Mutations in an antibody Fv directed at a Sphingomonas Sel1 repeat family protein

The target is a Sel1 repeat family protein from an unclassified Sphingomonas, or possibly one domain of it.

Target sequence: MHSGDEGLRWLDLGIRYSSGTDDTRIDLVEAHKWFNLAAMSGLDTAQEWRSEIATDMTARQIAQAQKAARAFVAMGARVN

Starting Fv, with heavy (H:) and light (L:) chains each numbered sequentially: VH: QVQLQESGPGLVKPSETLSLTCTVSGYSDIDRLIWNWIRQPFGKGLEWMGYINSDGTTKFNPSLKNRVTISRDTSKNQFSLKLSSVTAADTAVYYCARLGPGRSRQYWGQGTTVTVSS VL: DIQMTQSPSSLSASVGDRVTITCRASQDVYKVVNWYQQKPGKAPKLLIYYNRYLQSGVPSRFSGSGSGTDYTFTISSLQPEDIATYFCQQSVSFPYTFGGGTKLEIK

Backbone model:
Amino acid sequence: MHSGDEGLRWLDLGIRYSSGTDDTRIDLVEAHKWFNLAAMSGLDTAQEWRSEIATDMTARQIAQAQKAARAFVAMGARVN
Amino acid sequence: QVQLQESGPGLVKPSETLSLTCTVSGYSDIDRLIWNWIRQPFGKGLEWMGYINSDGTTKFNPSLKNRVTISRDTSKNQFSLKLSSVTAADTAVYYCARLGPGRSRQYWGQGTTVTVSS
Amino acid sequence: DIQMTQSPSSLSASVGDRVTITCRASQDVYKVVNWYQQKPGKAPKLLIYYNRYLQSGVPSRFSGSGSGTDYTFTISSLQPEDIATYFCQQSVSFPYTFGGGTKLEIK
């Protein structure tokens, strides 16, 4: 279980949800969650993606995404 | 739409400080985005110099050896670059830009040439 | 710093040709590679982000592929308006770094 590999998978999920590619619906709350997790793994570019999509989000949506990221970590899926 | 324009002296003497300003039009909340400076020596590749983040923190290319300062003035809708102790190696076209990692549209200034010469 | 080594440095091809430009990173960049087009006297324009996704408004003849350290940019059928210099860029870690560019000319 490697945080680098998981971080890249999370970055890919964030990009798919923010762009709507690969038959994935656009969902900025999901995208922000996954960029949060990717950034925590040390991927610098995830911080930029997160900041950029936040400009299209409400404070409530951002709070939802942060809560979802914390919940994901609490379930023991977070490494590093 | 959003437009970026660089301004500043085109000629700077060695050892002096290069100072450029980017004026943003078509967008009024520049403290909500990340703003970058990139340069391109004539006939050469692009070099990322650094950015200023929405919270006012900055990050710089280590290759510039702490010679770089980036700041912003939200009242004028501008952000600025200072590069100290310039040499001929700092001669380049300088761009200001909102890069965004892909999904968001990038905005670049048209570039301004700065020549370092005695 | 991650070095991006781009080849060839210049290329001449005919309208309709398939054009391929490569970029090799000094270490794994995890597909976090962008491709830019720059016309003379103009700022770079983003064409492809995250290795394979087209920026809005970019024609489908442009594509990117690759993984690890080796990345490829392709124009499937060269058009006259594609005369430009093309750059790769990694954005996986700071400092963000660009390839040296490929100047593309039409015969």
């Amino acid at each position: 279980m490697h945080s680098g590999d998981e971080g890249l998978r999370w970055l890919d999920l964030g990009i798919r949800y923010s762009s709507g590619t690969d038959d994935t619906r656009i969902d900025l709350v999901e995208a922000h969650k996954w960029f949060n997790l990717a950034a925590m793994s040390g991927l610098d570019t995830a911080q930029e993606w997160r900041s950029e999509i936040a400009t299209d989000m409400t404070a409530r949506q951002i709070a939802q995404a942060q809560k979802a990221a914390r919940a994901f970590v609490a379930m023991g899926a977070r490494v590093n | 739409q959003v437009q970026l324009q660089e301004s500043g002296p085109g000629l700077v003497k060695p050892s002096e400080t290069l100072s450029l300003t980017c004026t943003v039009s078509g967008y009024s909340d520049i403290d909500r985005l990340i703003w970058n400076w990139i340069r391109q020596p004539f006939g050469k590749g692009l070099e990322w110099m650094g950015y200023i983040n929405s919270d006012g923190t900055t990050k710089f290319n280590p290759s510039l050896k702490n010679r770089v300062t980036i700041s912003r003035d939200t009242s004028k809708n501008q952000f600025s670059l200072k590069l100290s102790s310039v040499t001929a190696a700092d001669t380049a076209v300088y761009y200001c830009a909102r890069l965004g990692p892909g999904r968001s549209r990038q905005y670049w200034g048209q570039g301004t040439t700065v020549t370092v010469s005695s | 710093d991650i070095q991006m080594t781009q080849s060839p440095s210049s290329l001449s091809a005919s309208v309709g040709d398939r054009v391929t430009i490569t970029c090799r990173a000094s270490q794994d960049v995890y597909k976090v590679v962008n491709w830019y087009q720059q016309k003379p006297g103009k700022a770079p324009k983003l064409l492809i982000y995250y290795n394979r996704y087209l920026q809005s408004g970019v024609p489908s003849r442009f594509s990117g592929s690759g993984s690890g350290t080796d990345y490829t940019f392709t124009i499937s059928s060269l058009q006259p308006e594609d005369i430009a210099t093309y750059f790769c860029q990694q954005s996986v870690s700071f400092p963000y770094t660009f390839g040296g560019g490929t100047k593309l000319e039409i015969k």

All structures and binding outcomes described here are computed, and none has been measured.

The first mutant carries R to E at position H:32 and P to D at H:101. Its predicted complex with the target is looser than that of the parent, the best design so far. In the parent, H:R32 in CDR-H1 grazes target T55, and H:P101 in CDR-H3 rests against W49 and E52 (residues without a prefix are the target's). The mutant cannot be placed reliably, so its contacts are unknown. Added negative charge plausibly suits this acidic helix poorly.

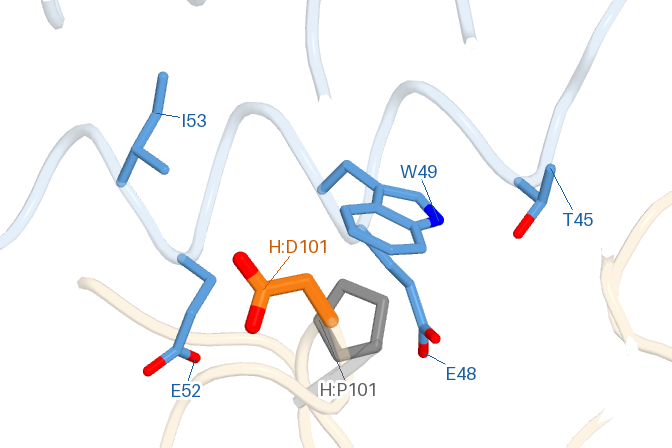
P to D at H:101 near target E48, W49 and E52, with the old side chain gray, the new one orange and target residues blue. These views use one predicted model apiece and draw its polar contacts as dashes; the description keeps to bonds found in a majority of the models.

Placing R to Y at H:32 and S to G at H:54 in the parent shifts predicted binding unfavorably. Both original residues lie at the edge of the interface, H:R32 by T55 and H:S54, in CDR-H2, by S51. No dependable binding geometry emerges for the mutant, and such faint parental contacts do not explain the loss.

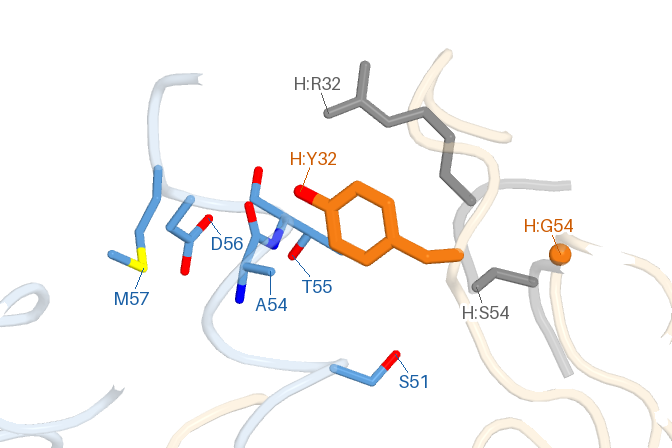
R to Y at H:32 and S to G at H:54, laid onto the parent's pose near target S51, A54 and T55.

R to S at H:103 with Y to N at L:49 is predicted to roughly preserve affinity, and the parent is retained. H:R103 in CDR-H3 lies against S18 and S19, hydrogen bonds to the S18 backbone and forms a salt bridge with D56; serine makes no lasting contact. The framework residue L:Y49 covers I15 and hydrogen bonds to S19, whereas asparagine only brushes I15 and W49. Neighboring arginines may compensate, since H:R105 now reaches I53 and pairs with D56, and H:R98 gains a hydrogen bond to the E52 backbone.

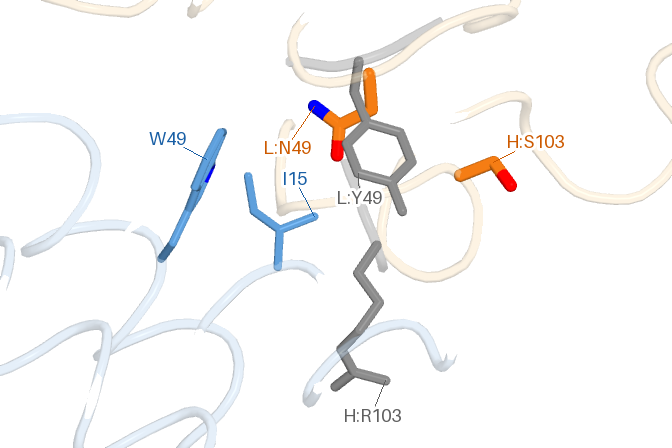
R to S at H:103 and Y to N at L:49, with target I15 and W49 and the old binder laid onto the new pose.

Next, G to F at H:100 and V to F at L:92 are examined. Predicted binding is enhanced, and this mutant becomes the parent. H:G100 scarcely reaches E52, but the phenylalanine lies across W49, E52 and I53. In CDR-L3, L:V92 only skims L43, D44 and T45, while L:F92 sits firmly against L43. Burying these nonpolar patches probably outweighs the loss of the H:P101 contact with E52 and the H:R103 hydrogen bond to S18, although the share of each ring is unknown.

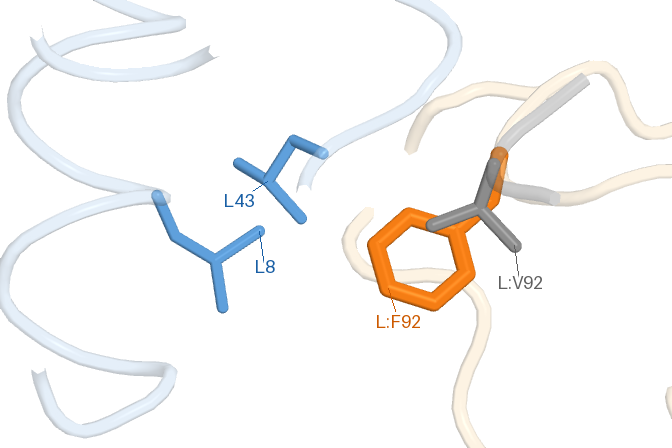
V to F at L:92, with target L8 and L43.

Per the model, Y to Q at L:30 with Y to D at L:49 severely impairs recognition, and both are discarded. In the parent, L:Y30 in CDR-L1 leans on target L8, and L:Y49 now lies against W49. The mutant's position on the target is uncertain. Both mutations replace an aromatic ring with a polar group beside a hydrophobic residue, and burying aspartate next to tryptophan could be especially costly.

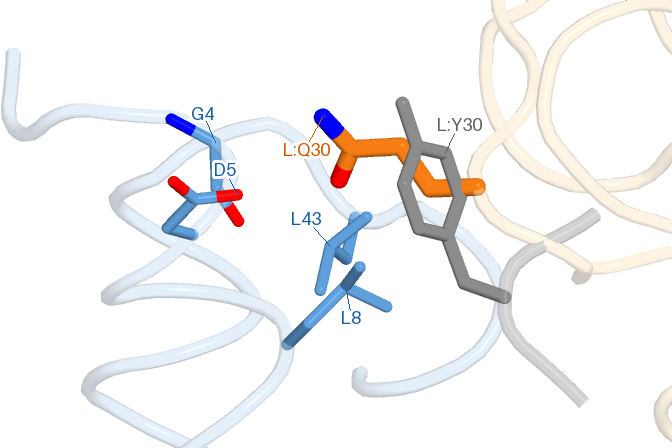
Y to Q at L:30, with target G4, D5, L8 and L43.

With P to T at H:101 and Y to F at L:96 in place, the target is predicted to be engaged far worse than by the parent. H:P101 contacts W49, and L:Y96 in CDR-L3 both rests on E48 and hydrogen bonds to it. No trustworthy complex is obtained for the mutant. Phenylalanine lacks the hydroxyl that satisfies the E48 carboxylate, and losing proline may loosen CDR-H3, so either mutation could be responsible.

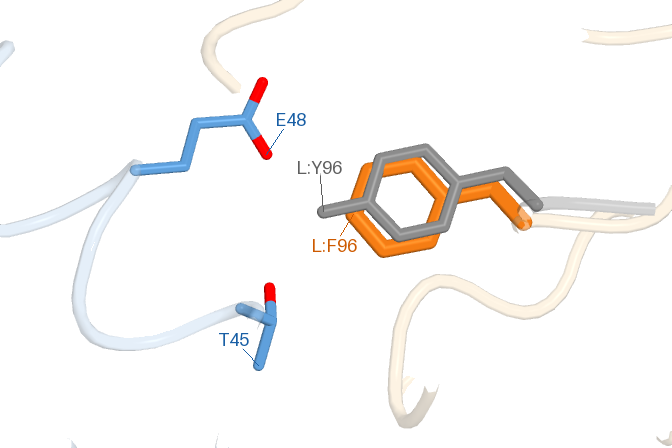
Y to F at L:96, with target T45 and E48.

The complex bearing Y to V at L:30 and Y to I at L:49 is expected to be looser than the parent's. Valine still contacts L8, but isoleucine settles on I15 instead of W49. Elsewhere, H:I34 in CDR-H1 loses its contact with E48 and its backbone hydrogen bond to E52, and L:F94 leaves D44. The smaller branched side chains may seat the Fv differently, which suggests that hydrophobicity alone is not enough.

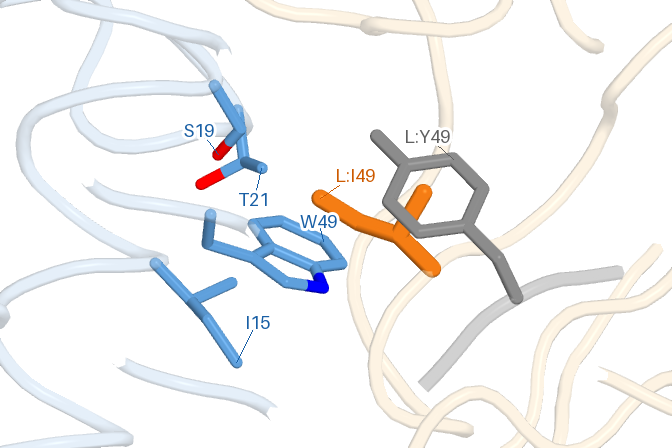
Y to I at L:49, with target I15, S19, T21 and W49.

Introducing F to H at L:92 and S to I at L:93 moves predicted binding in an unfavorable direction. Histidine only grazes L43, D44 and T45, giving up the close contact of phenylalanine with L43. Position L:93 stays on the fringe of D44 with either residue. The likelier cause is the smaller, more polar ring at L:92, a poorer match for leucine.

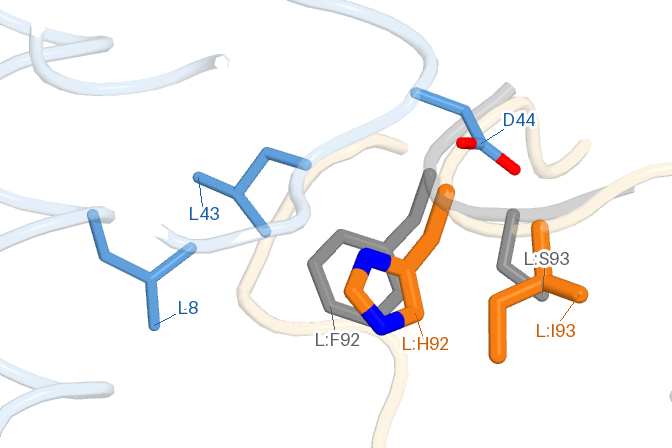
F to H at L:92 and S to I at L:93, with target L8, L43 and D44.

Y to F at L:49 with F to A at L:94 is predicted to enhance affinity, and both are carried forward. L:F49 keeps the tyrosine's contact with W49 and also lies against S19. In CDR-L3, alanine gives up the contact of L:F94 with D44, while H:K59 in CDR-H2 gains salt bridges to D44 and E48. Removing a bulky ring from an acidic patch may let the lysine supply a better partner.

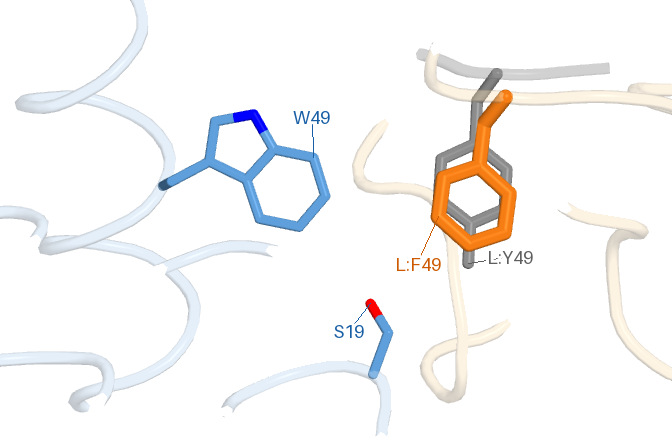
Y to F at L:49, with target S19 and W49.

The next mutant combines S to P at H:54 with V to N at L:32. Computed binding improves, making it the new parent. Proline gives up the hydrogen bond that H:S54 makes to S51 in the parent and stays only loosely near that residue. In CDR-L1, asparagine skims L11 and T45 just as valine does. The contacts do not account for the gain, though proline might stiffen CDR-H2.

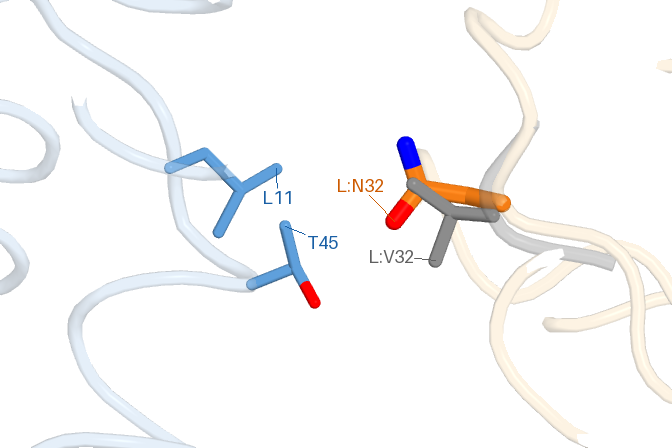
V to N at L:32, with target L11 and T45.

According to the model, P to L at H:101 with R to G at H:103 impairs recognition, so the parent stands. Leucine contacts E48 instead of W49, and glycine abandons the arginine's contact with I26 and salt bridge with D56. The H:I34 backbone hydrogen bond to E52 also disappears. Because the arginine was replaced earlier at no net cost, suspicion falls on losing the proline or on a glycine making CDR-H3 more flexible.

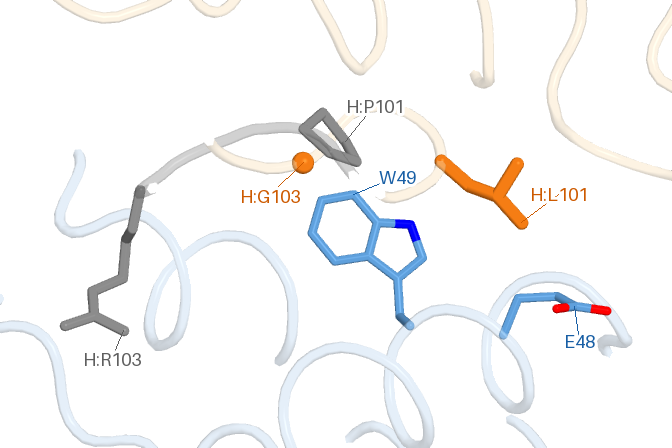
P to L at H:101 and R to G at H:103, with target E48 and W49 and the old binder laid onto the new pose.

With F to Y at L:49 and A to F at L:94, which restore the starting residues, modelled engagement is worse than the parent's. Tyrosine keeps W49 and hydrogen bonds to S19, and L:F94 returns to D44. However, H:F100 shifts from I53 toward E48, and H:I34 loses its side-chain contact with E52. The regained light-chain contacts appear to come at the expense of the heavy chain's fit. This agrees with the earlier result for the pair but does not separate the mutations.

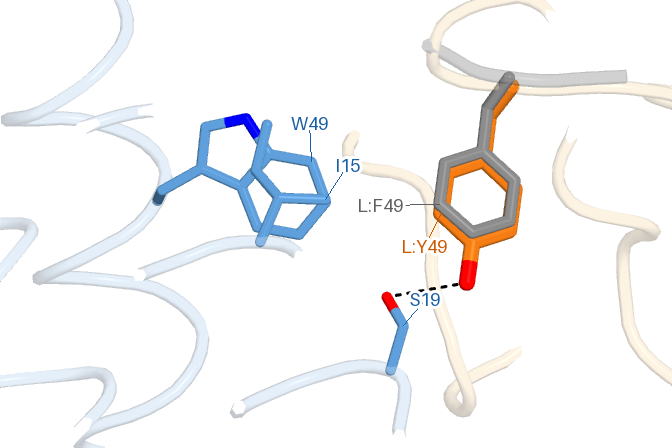
F to Y at L:49, with target I15, S19 and W49.

The complex formed with Y to L at H:51 and Y to T at L:53 is predicted to be tighter, and this mutant replaces the parent. H:Y51 in CDR-H2 lies against E48 and hydrogen bonds to it, whereas leucine hardly reaches it. In CDR-L2, L:Y53 covers I15 and T21 and hydrogen bonds to D22; threonine instead hydrogen bonds to T21. A short polar residue may fit this target loop better, or leucine may relieve crowding near E48, but the reduced contact leaves the gain largely unexplained.

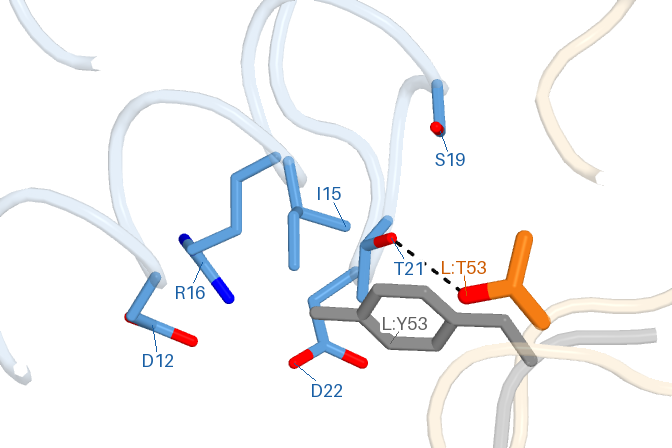
Y to T at L:53, with target I15, T21 and D22.

R to N at H:32 and F to K at H:100, when placed in the parent, leave predicted binding about where it was and are not adopted. Asparagine rests on T55, where arginine only skirts S51, A54 and T55. Lysine keeps the phenylalanine's contacts with W49 and E52 and trades I53 for E48, with which it forms a salt bridge. Its long aliphatic stem and charged tip may together stand in for the ring.

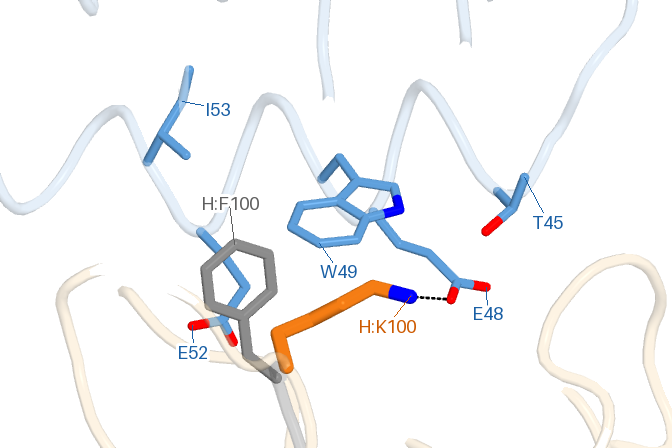
F to K at H:100, with target E48, W49, E52 and I53.

Relative to the parent, I to S at H:34 with Y to L at L:96 is predicted to reduce affinity greatly. Serine retains the backbone hydrogen bond to E52 but not the isoleucine's side-chain contacts with E48 and E52. Leucine loses the hold of L:Y96 on T45 and E48, including the hydrogen bond. A new contact between H:R103 and S18 does not make up for this. Both mutations strip partners from E48, which points to it as a central anchor.

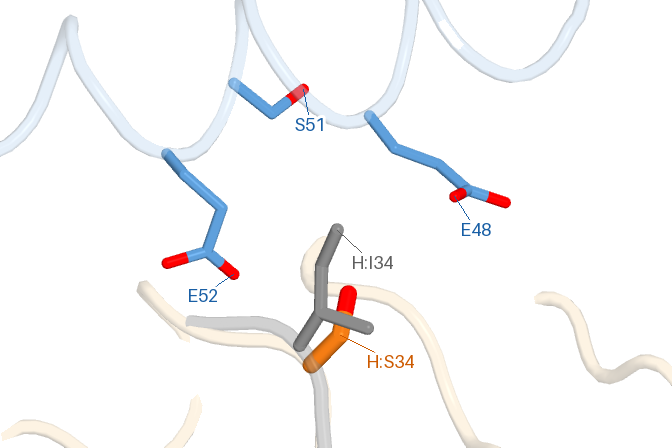
I to S at H:34, with target E48, S51 and E52.

R to S at H:98 is examined together with N to K at L:32. Computed binding is sharply diminished, and the mutant has no reliable placement. In the parent, H:R98 in CDR-H3 forms a salt bridge with E52, and L:N32 lies loosely by L11 and I15. Serine cannot balance the glutamate's charge, and lysine would bring length and charge to a hydrophobic patch; either could explain the drop.

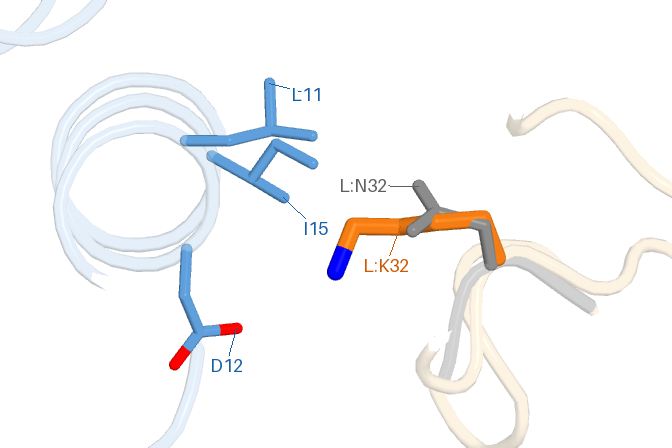
N to K at L:32, with target L11, D12 and I15.

Per the model, N to S at H:53 with R to V at L:52 leaves recognition essentially intact, and the parent is kept. H:N53 in CDR-H2 only brushes E48, and serine makes no persistent contact. In CDR-L2, valine forfeits the salt bridge of L:R52 with D22 and merely grazes T21 and D22. That ion pair, on a target loop and probably exposed to solvent, seems to contribute little.

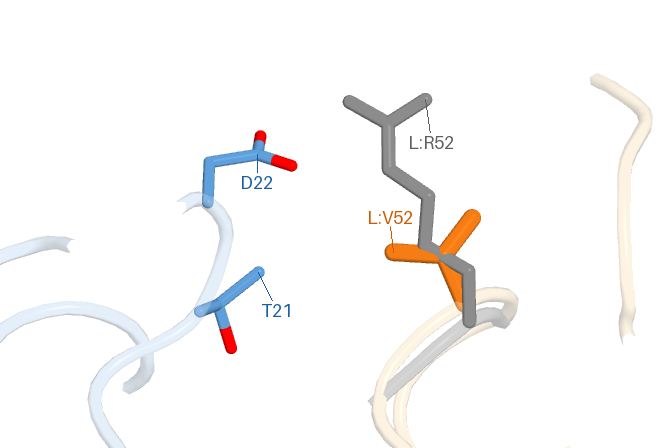
R to V at L:52, with target T21 and D22.

The best design overall carries L51, P54 and F100 on the heavy chain and N32, F49, F92, T53 and A94 on the light chain, that is, H:L51, H:P54, H:F100, L:N32, L:F49, L:T53, L:F92 and L:A94. Its interface is modelled with confidence, and it is predicted to bind far better than the starting Fv.

Final Fv: VH: QVQLQESGPGLVKPSETLSLTCTVSGYSDIDRLIWNWIRQPFGKGLEWMGLINPDGTTKFNPSLKNRVTISRDTSKNQFSLKLSSVTAADTAVYYCARLFPGRSRQYWGQGTTVTVSS VL: DIQMTQSPSSLSASVGDRVTITCRASQDVYKNVNWYQQKPGKAPKLLIFYNRTLQSGVPSRFSGSGSGTDYTFTISSLQPEDIATYFCQQSFSAPYTFGGGTKLEIK

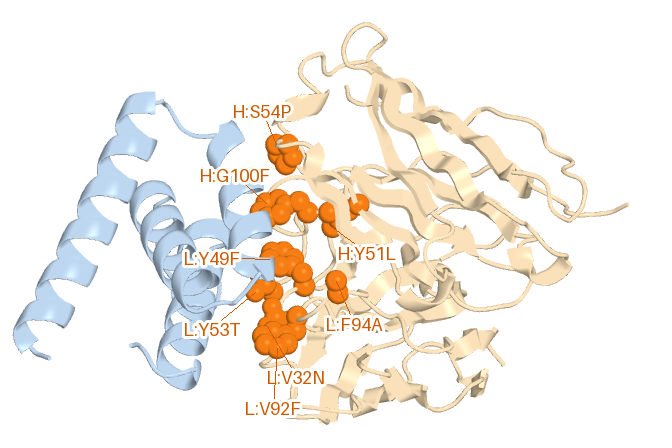
The final complex, with the target pale blue, the binder pale orange and side chains that differ from the start as orange spheres.

The predictions favor a binder anchored on the target helix bearing E48, W49 and E52, although paired mutations make each position's role an inference. The glutamates are best served by positive charges at H:R98 and H:K59, a hydroxyl-bearing ring at L:Y96, and H:I34, which offers both nonpolar bulk and a backbone hydrogen bond. W49 favors cover from L:F49, H:P101 and a large residue at H:100, either phenylalanine or, alongside H:N32, lysine. The hydrophobic patch of L8, L11 and L43 favors aromatic rings at L:30 and L:92. L:Y50 adds contact with I15 and a hydrogen bond to D12, but is not varied.

At the margins, the predictions accept smaller residues at H:51, L:53 and L:94 and tolerate loss of the L:R52 salt bridge to D22. They disfavor mutants that add acidic residues near W49 and the glutamates, replace H:P101, put polar residues against the leucine patch, or remove H:I34, H:R98 or the L:Y96 hydroxyl.